# Fitting an antibody to an acidic surface

How does a binder grip a surface where carboxylates lie beside hydrophobic side chains? Covering the hydrophobic groups is favorable, but every carboxylate stripped of water needs a new partner. This site on a bacterial Smr domain-containing protein, formed by helices and neighboring loops, poses that problem.

Target sequence: MNTFDPEEPIQIPIDGVLDLHTFSPKELPALLDDYIEACLQEGIRELRIIHGKGKGILRDRVRSLLSKHTSVESWSEAPLDAGGWGATLVRLRYTGVEGK

Starting antibody Fv: VH: EVQLLESGGGLVQPGGSLRLSCAASGFTVSSYPMSWVRQAPGKGLEWVSSILRSEYIRYYADSVKGRFTISRDNSKNTLYLQMNSLRAEDTAVYYCARDEETSPRYPRAMAVWGQGTTVTVSS VL: QAVLTQPASLSASPGASASLTCTLRSGLSVGNFNIYWYQQKPGSPPQYLLRYYSDSDKQQGSGVPSRFSGSKDASANAGILLISGLQSEDEADYYCMIVHKFLGVFGGGTKLTVL

Structure prediction before any mutation:
């Protein structure tokens, strides 16, 4: 749950774990793309995307976006101790360019 | 025509606050990474802050962390810089700038600039 | 130590060439960075000139004449802006910039005088 000061906008930490429960589907393509690039700049190659278990609509949307993303090497369902089908693990491709 | 117009500059005492605005036209502000860049009188350029297409991913120069907040209002197509705890060294012309490319995975050239708004912090 | 170092000033004659350097501090390698160049004339905002990463990965800004070009000198750990066929309107301040983990860093700028 995000804690917020009304005068200070919510900011996502770049730590390899992205919880999507608080974001609208409309924001998702830009958020995922921006988050993936931010992780690459921090040298983070393995991500966990938390989308929840519901009817799978958010999960399927996330996995569709990941499958199309050129910086994504692979993704898989998280093991039970990392969220199971409520989360997706992502491995990113190496880049040789710092600051891209 | 793509344009950026800064406003909200002025004279303020040390410790005071100002909010700068950057009205965008000819493009959707949420579609591009955007930045604030400042220039003190007679000095060079200093990058201040950037916001990505996702409004939740933001970056700040060390000199302004904890005092300045970049944000935007997509319904007004406007970028903001909230400046708190102002110091004399914050005196500068403040420019907003838009990246050439939409995704930050591409090179981060700042291709579109506003004309700037002047902030003077003086006692 | 400054992240990017540029000479404060440089003079060159009309028709000649000017080579503006942007040296990265120890611990950073110029080969790993896009080097962005901006021009600023008095009373105006900066204008994007070009970016150089390598000969196969570079970009000229919109409307920027081809007499402006970028390169790198790996032995000096420096980005280079070359302006050939200097014209009086090239008299301006020139800034290099890198982006390191999304943090922008400008050099101090070089004032180019054409005389």
């Amino acid at each position: 749950m995000n804690t917020f000061d009304p005068e200070e906008p919510i900011q996502i930490p770049i730590d390899g774990v992205l919880d999507l429960h608080t974001f609208s589907p409309k924001e998702l393509p830009a958020l995922l793309d921006d988050y993936i690039e931010a992780c690459l700049q921090e040298g983070i190659r393995e991500l966990r995307i938390i989308h929840g278990k519901g009817k799978g609509i958010l999960r399927d949307r996330v996995r569709s976006l990941l499958s199309k993303h050129t910086s994504v090497e692979s993704w898989s369902e998280a093991p039970l101790d990392a969220g199971g089908w409520g989360a997706t693990l992502v491995r990113l491709r190496y880049t040789g360019v710092e600051g891209k | 025509e793509v344009q950026l117009l800064e406003s909200g500059g002025g004279l303020v005492q040390p410790g005071g606050s100002l909010r700068l605005s950057c009205a965008a036209s000819g493009f959707t502000v949420s579609s591009y990474p955007m930045s604030w860049v400042r220039q003190a009188p007679g000095k060079g350029l200093e990058w201040v802050s950037s916001i990505l297409r996702s409004e939740y991913i933001r970056y700040y120069a060390d000199s302004v962390k904890g005092r300045f907040t970049i944000s935007r209002d997509n319904s007004k197509n406007t970028l903001y810089l909230q400046m708190n705890s102002l110091r004399a060294e914050d005196t500068a012309v403040y420019y907003c700038a838009r990246d050439e490319e939409t995704s930050p995975r591409y090179p981060r050239a700042m291709a579109v600039w506003g004309q700037g708004t002047t902030v003077t912090v003086s006692s | 130590q400054a992240v990017l170092t540029q000479p404060a000033s440089l003079s060159a004659s009309p028709g000649a060439s000017a080579s503006l350097t942007c040296t990265l501090r120890s611990g950073l390698s110029v080969g790993n960075f896009n080097i962005y160049w901006y021009q600023q004339k008095p009373g105006s905002p900066p204008q994007y000139l070009l970016r150089y990463y390598s000969d196969s990965d570079k970009q000229q800004g919109s409307g920027v004449p081809s007499r402006f070009s970028g390169s790198k000198d790996a032995s000096a750990n420096a980005g280079i802006l070359l302006i050939s066929g200097l014209q009086s309107e090239d008299e301006a301040d020139y800034y290099c910039m890198i982006v390191h983990k999304f943090l922008g860093v400008f050099g101090g700028g070089t004032k180019l005088t054409v005389l």

Numbering runs sequentially along each chain, and antibody residues are marked heavy or light. All structures and binding outcomes here are computed predictions, not measurements. Each candidate is made from, and ranked against, the best design so far, called the baseline.

## 1. Heavy Leu52

Problem: Heavy Leu52, in CDR-H2, rests against target Asp34. With glycine in its place, is the candidate going to bind worse?

Solution: Yes, it is predicted to bind worse. No reliable pose emerges, but glycine removes the side chain and loosens the backbone, and either could spoil the fit.

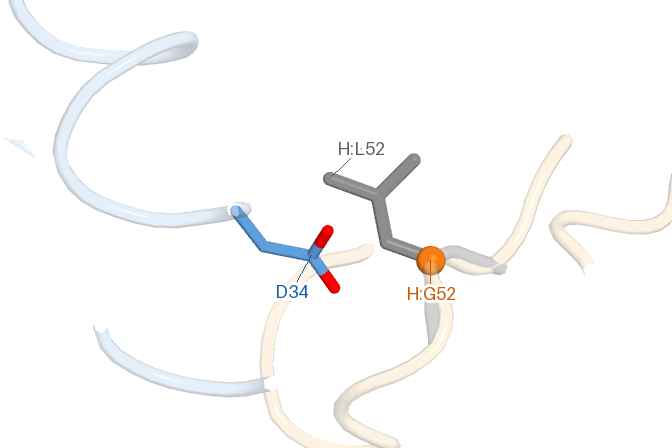
Glycine in place of heavy Leu52 near target Asp34, with the old side chain gray, the new residue orange and the target blue. Here and below, any dashes link polar atoms that lie close in one sampled model; the discussion ignores those that don't recur across predictions.

## 2. Light Lys101

Problem: Light Lys101, in CDR-L3, only grazes target Gln41 and Glu42. Is glutamine in its place likely to gain or lose affinity?

Solution: It is predicted to lose a great deal, and its contacts are uncertain. Perhaps lysine's charge matters near Glu42, since electrostatic attraction needs little direct contact.

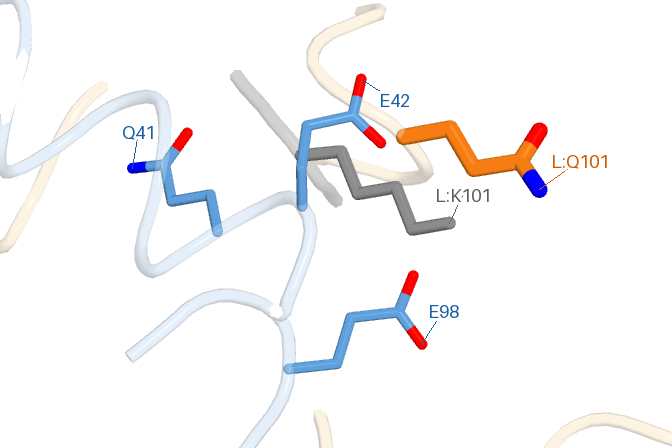
Glutamine in place of light Lys101, with target Gln41, Glu42 and Glu98.

## 3. Heavy Arg105

Problem: Heavy Arg105, in CDR-H3, lies against target Glu37 and hydrogen-bonds to Thr70. Does histidine in its place leave affinity intact?

Solution: No, predicted affinity drops sharply. The complex cannot be modelled confidently, but a shorter, mostly neutral ring probably lacks arginine's reach and attraction to the acidic helix.

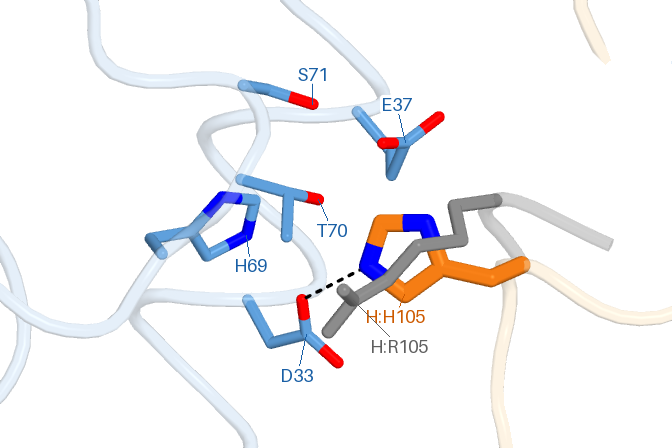
Histidine in place of heavy Arg105, with target Asp33, Glu37, His69 and Thr70.

## 4. Light Lys101

Problem: Consider glutamate in place of light Lys101, which skims target Gln41 and Glu42. Is this candidate going to bind worse?

Solution: Yes, far worse by prediction, with no dependable pose. Reversing the charge plausibly turns attraction to target Glu42 into repulsion.

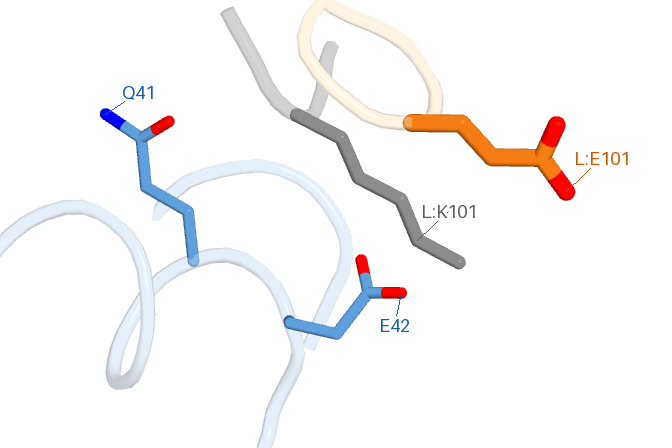
Glutamate in place of light Lys101, with target Gln41 and Glu42.

## 5. Heavy Arg105

Problem: Take leucine in place of heavy Arg105, the partner of target Glu37 and Thr70. Should we expect affinity to rise or fall?

Solution: A large fall is expected. The new contacts are unresolved, but leucine offers neither charge nor side-chain hydrogen bonds, so hydrocarbon alone seems insufficient here.

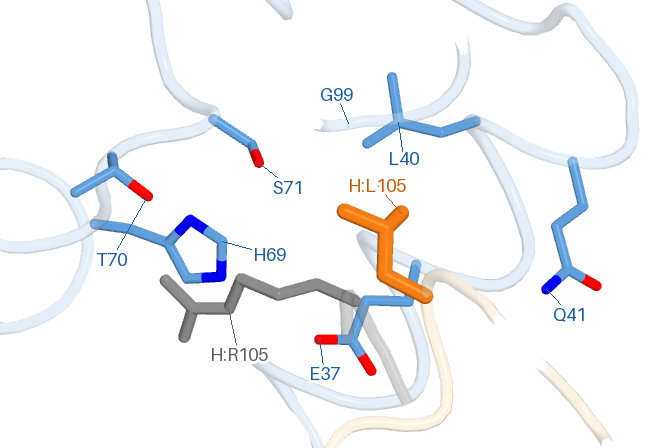
Leucine in place of heavy Arg105, with target Glu37, Leu40, His69 and Thr70.

## 6. Light Lys101

Problem: Light Lys101 still makes only glancing contact with target Gln41 and Glu42. Does histidine in its place leave affinity unchanged?

Solution: No, predicted affinity increases, and this candidate becomes the baseline. Histidine hydrogen-bonds to the backbone of target Gln41. Its rigid ring may position that bond well and, unlike glutamine or glutamate, can take up positive charge near an acid.

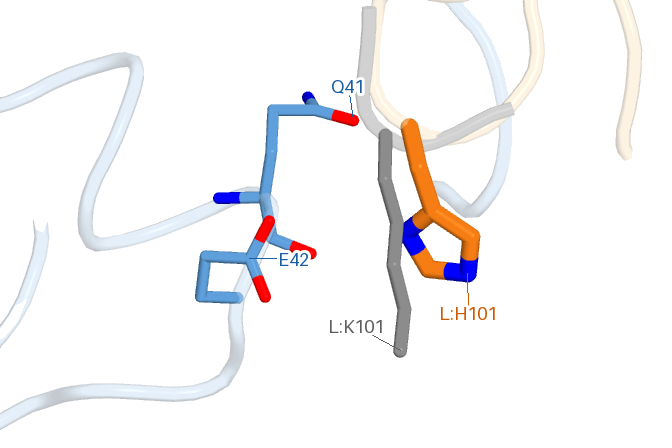
Histidine in place of light Lys101, with target Gln41 and Glu42.

## 7. Heavy Leu52

Problem: Heavy Leu52 leans on target Asp34. With lysine in its place, is binding going to suffer?

Solution: Yes, predicted binding is far worse, and there is no trustworthy pose to explain why. A nearby acid does not guarantee a salt bridge, and leucine's compact shape may matter more.

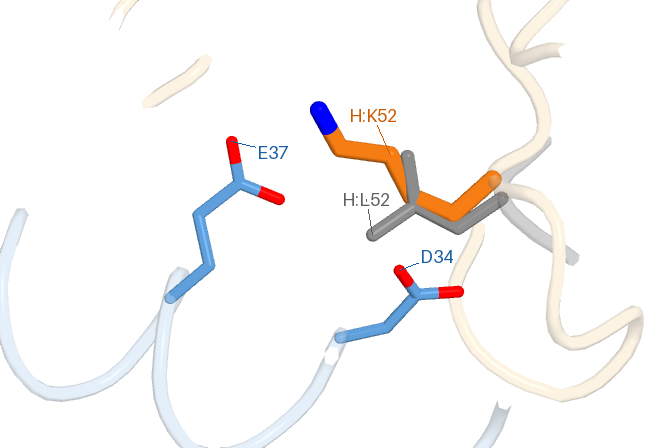
Lysine in place of heavy Leu52, with target Asp34 and Glu37.

## 8. Heavy Tyr56

Problem: Heavy Tyr56, in CDR-H2, nestles among target Ile10, Ile12, Phe23 and Glu27. It hydrogen-bonds to Glu27 and, backbone to backbone, to Ile12. Is methionine in its place likely to gain or lose affinity?

Solution: A large loss is predicted, and the pose is uncertain. Methionine is hydrophobic, but presumably cannot replace a broad ring tipped with a hydrogen-bonding hydroxyl.

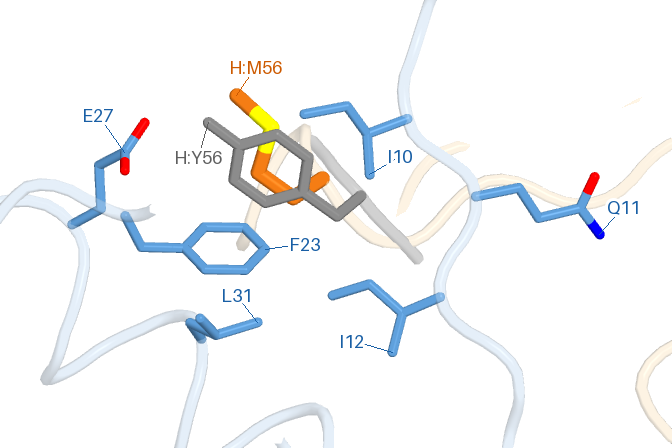
Methionine in place of heavy Tyr56, with target Ile10, Ile12, Phe23 and Glu27.

## 9. Light His101

Problem: Light His101 hydrogen-bonds to the backbone of target Gln41. Does alanine in its place preserve affinity?

Solution: No, computed affinity falls steeply. Although no pose is reliable, a methyl group can neither make that bond nor carry charge, which may explain the loss.

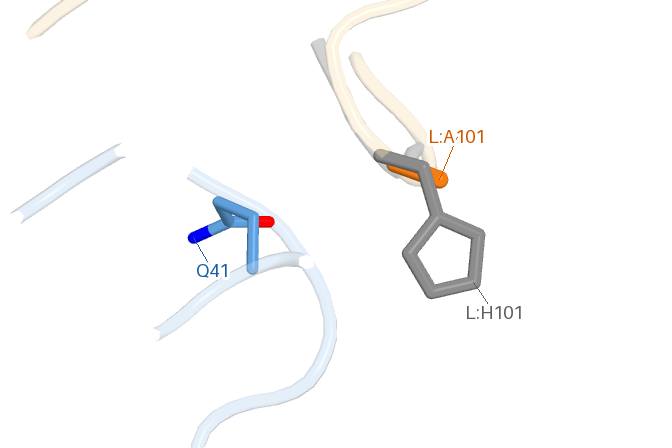
Alanine in place of light His101, laid onto the baseline's pose beside target Gln41.

## 10. Heavy Arg105

Problem: In this baseline, heavy Arg105 forms a salt bridge with target Asp33, touches Glu37 and hydrogen-bonds through its own backbone to target Lys100. Will proline in its place weaken binding?

Solution: Yes, severely, according to the prediction. Proline only brushes target Glu37. Heavy Ser103 loses its hydrogen bond to target Asp33, heavy Pro104 trades contact with Asp34 for Asp33, and heavy Arg53 stops packing against Asp34. The mutation probably disturbs the loop as well as removing its salt bridge.

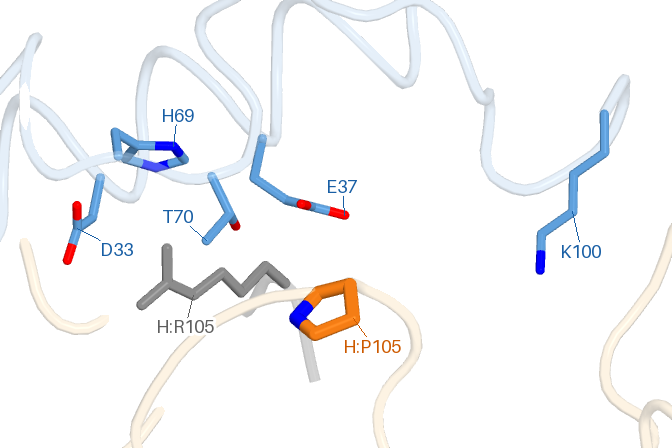
Proline in place of heavy Arg105, with target Asp33, Glu37 and Lys100.

## 11. Heavy Glu55

Problem: Heavy Glu55, in CDR-H2, sits close to target Glu27. Is proline in its place likely to raise or lower affinity?

Solution: It is predicted to raise it, and the mutation joins the baseline. Proline scarcely meets target Ile10, while heavy Arg58 gains a hydrogen bond to target Gln11. Relief of repulsion between the glutamates is a likely reason, though a stiffer loop may contribute.

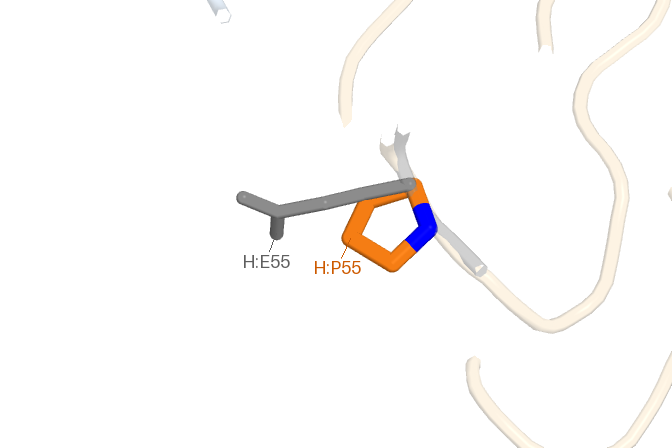
Proline in place of heavy Glu55, with no target residue near enough to draw.

## 12. Light Phe102

Problem: Light Phe102, in CDR-L3, covers target Glu37, Ala38 and Gln41. Does asparagine in its place leave affinity unchanged?

Solution: No, modelled affinity increases, giving a new baseline. Asparagine still touches Ala38 and Gln41, and hydrogen-bonds to target Glu42 and the Ala38 backbone. Several heavy-chain contacts also shift or disappear. A smaller, polar side chain seems to suit this largely polar patch.

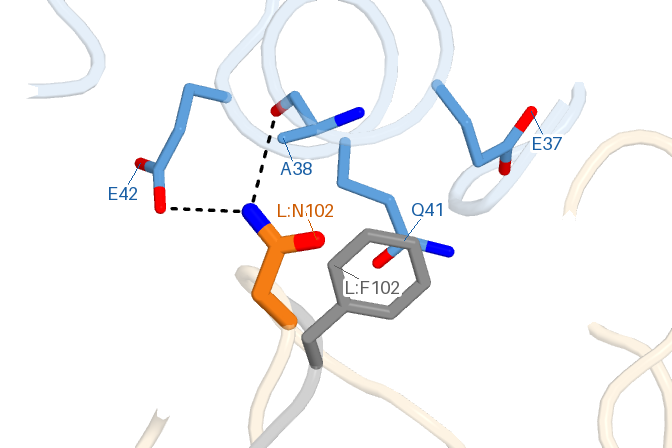
Asparagine in place of light Phe102, with target Glu37, Ala38, Gln41 and Glu42.

## 13. Heavy Arg58

Problem: Heavy Arg58, in CDR-H2, lies along target Pro9 and Gln11, hydrogen-bonding to Gln11 and the backbones of Pro9 and Ile10. With isoleucine in its place, is the candidate going to bind worse?

Solution: Yes, weaker binding is predicted. Isoleucine keeps the packing but none of the hydrogen bonds, suggesting that those bonds help secure this target loop.

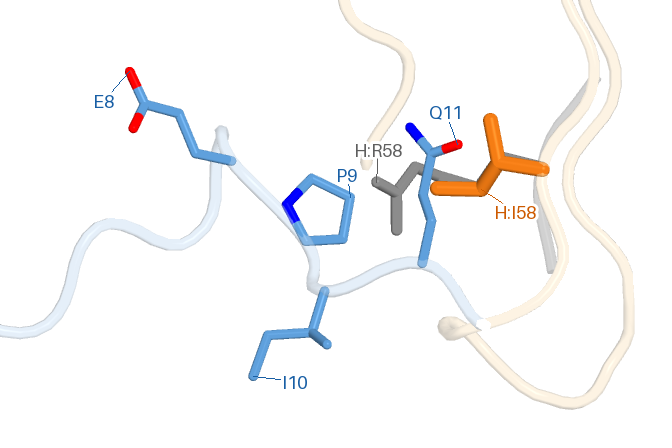
Isoleucine in place of heavy Arg58, with target Glu8, Pro9, Ile10 and Gln11.

## 14. Light Asn102

Problem: Light Asn102 contacts target Ala38 and Gln41, with hydrogen bonds to Glu42 and the Ala38 backbone. Is serine in its place likely to gain or lose affinity?

Solution: Likely neither: predicted affinity roughly holds, and the baseline keeps asparagine. Serine touches target Gln41 and hydrogen-bonds to it through its own backbone, while heavy Pro104 loses contact with target Asp34 and Glu37. Small size and polarity may matter more than asparagine's particular bonds.

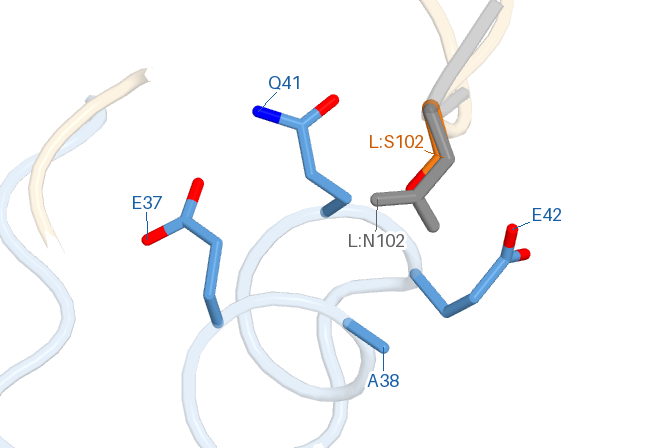
Serine in place of light Asn102, with target Glu37, Ala38, Gln41 and Glu42.

## 15. Heavy Leu52

Problem: Heavy Leu52 remains against target Asp34. Does isoleucine in its place leave affinity intact?

Solution: No, predicted affinity drops. Isoleucine still touches Asp34, but heavy Arg53 exchanges its backbone hydrogen bond to that residue for packing. Heavy Pro104 and light Asn102 lose packing against target Asp33 and Ala38, respectively. Branching nearer the backbone may nudge the interface out of alignment.

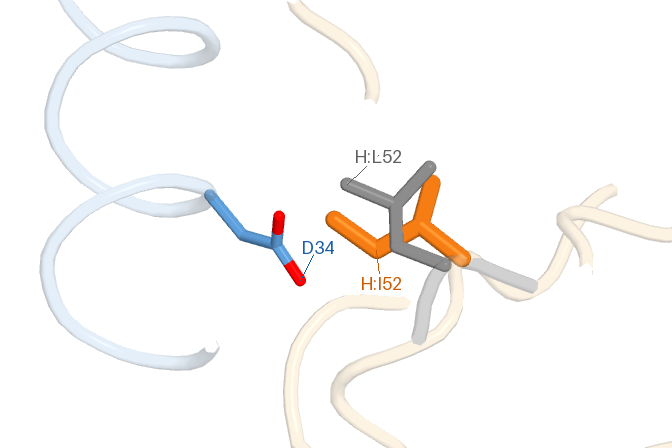
Isoleucine in place of heavy Leu52, with target Asp34.

## What this target wants

The best design is candidate 12, predicted to bind far better than the start. It carries histidine in place of light Lys101, proline in place of heavy Glu55 and asparagine in place of light Phe102.

Final sequence: VH: EVQLLESGGGLVQPGGSLRLSCAASGFTVSSYPMSWVRQAPGKGLEWVSSILRSPYIRYYADSVKGRFTISRDNSKNTLYLQMNSLRAEDTAVYYCARDEETSPRYPRAMAVWGQGTTVTVSS VL: QAVLTQPASLSASPGASASLTCTLRSGLSVGNFNIYWYQQKPGSPPQYLLRYYSDSDKQQGSGVPSRFSGSKDASANAGILLISGLQSEDEADYYCMIVHHNLGVFGGGTKLTVL

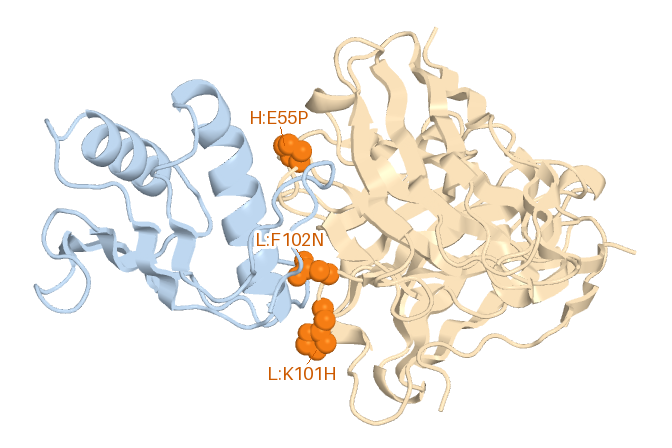
The final complex, with the target pale blue, the binder pale orange and the changed side chains as orange spheres.

On the heavy chain, the predictions favor tyrosine at 56, spanning the target's hydrophobic patch and Glu27, and leucine at 52, against target Asp34. They favor arginine at 58, hydrogen-bonding to the target's Pro9 to Gln11 loop, and at 105, pairing with target Asp33. Heavy Arg53 forms salt bridges with Asp33 and Asp34, while light Asn32, Phe33 and His100 hold target Glu98, though no candidate tests these positions.

On the light chain, the predictions favor histidine at 101, which in the final model rests against target Glu42 without its earlier hydrogen bond, and a small polar residue at 102.

They disfavor glutamate at heavy 55 or light 101, both near target acids, and hydrocarbon replacements for heavy Arg58 or Arg105. Yet adding positive charge is not enough, as lysine at heavy 52 suggests: the favored side chains suit both the shape and the polarity of the patch they face.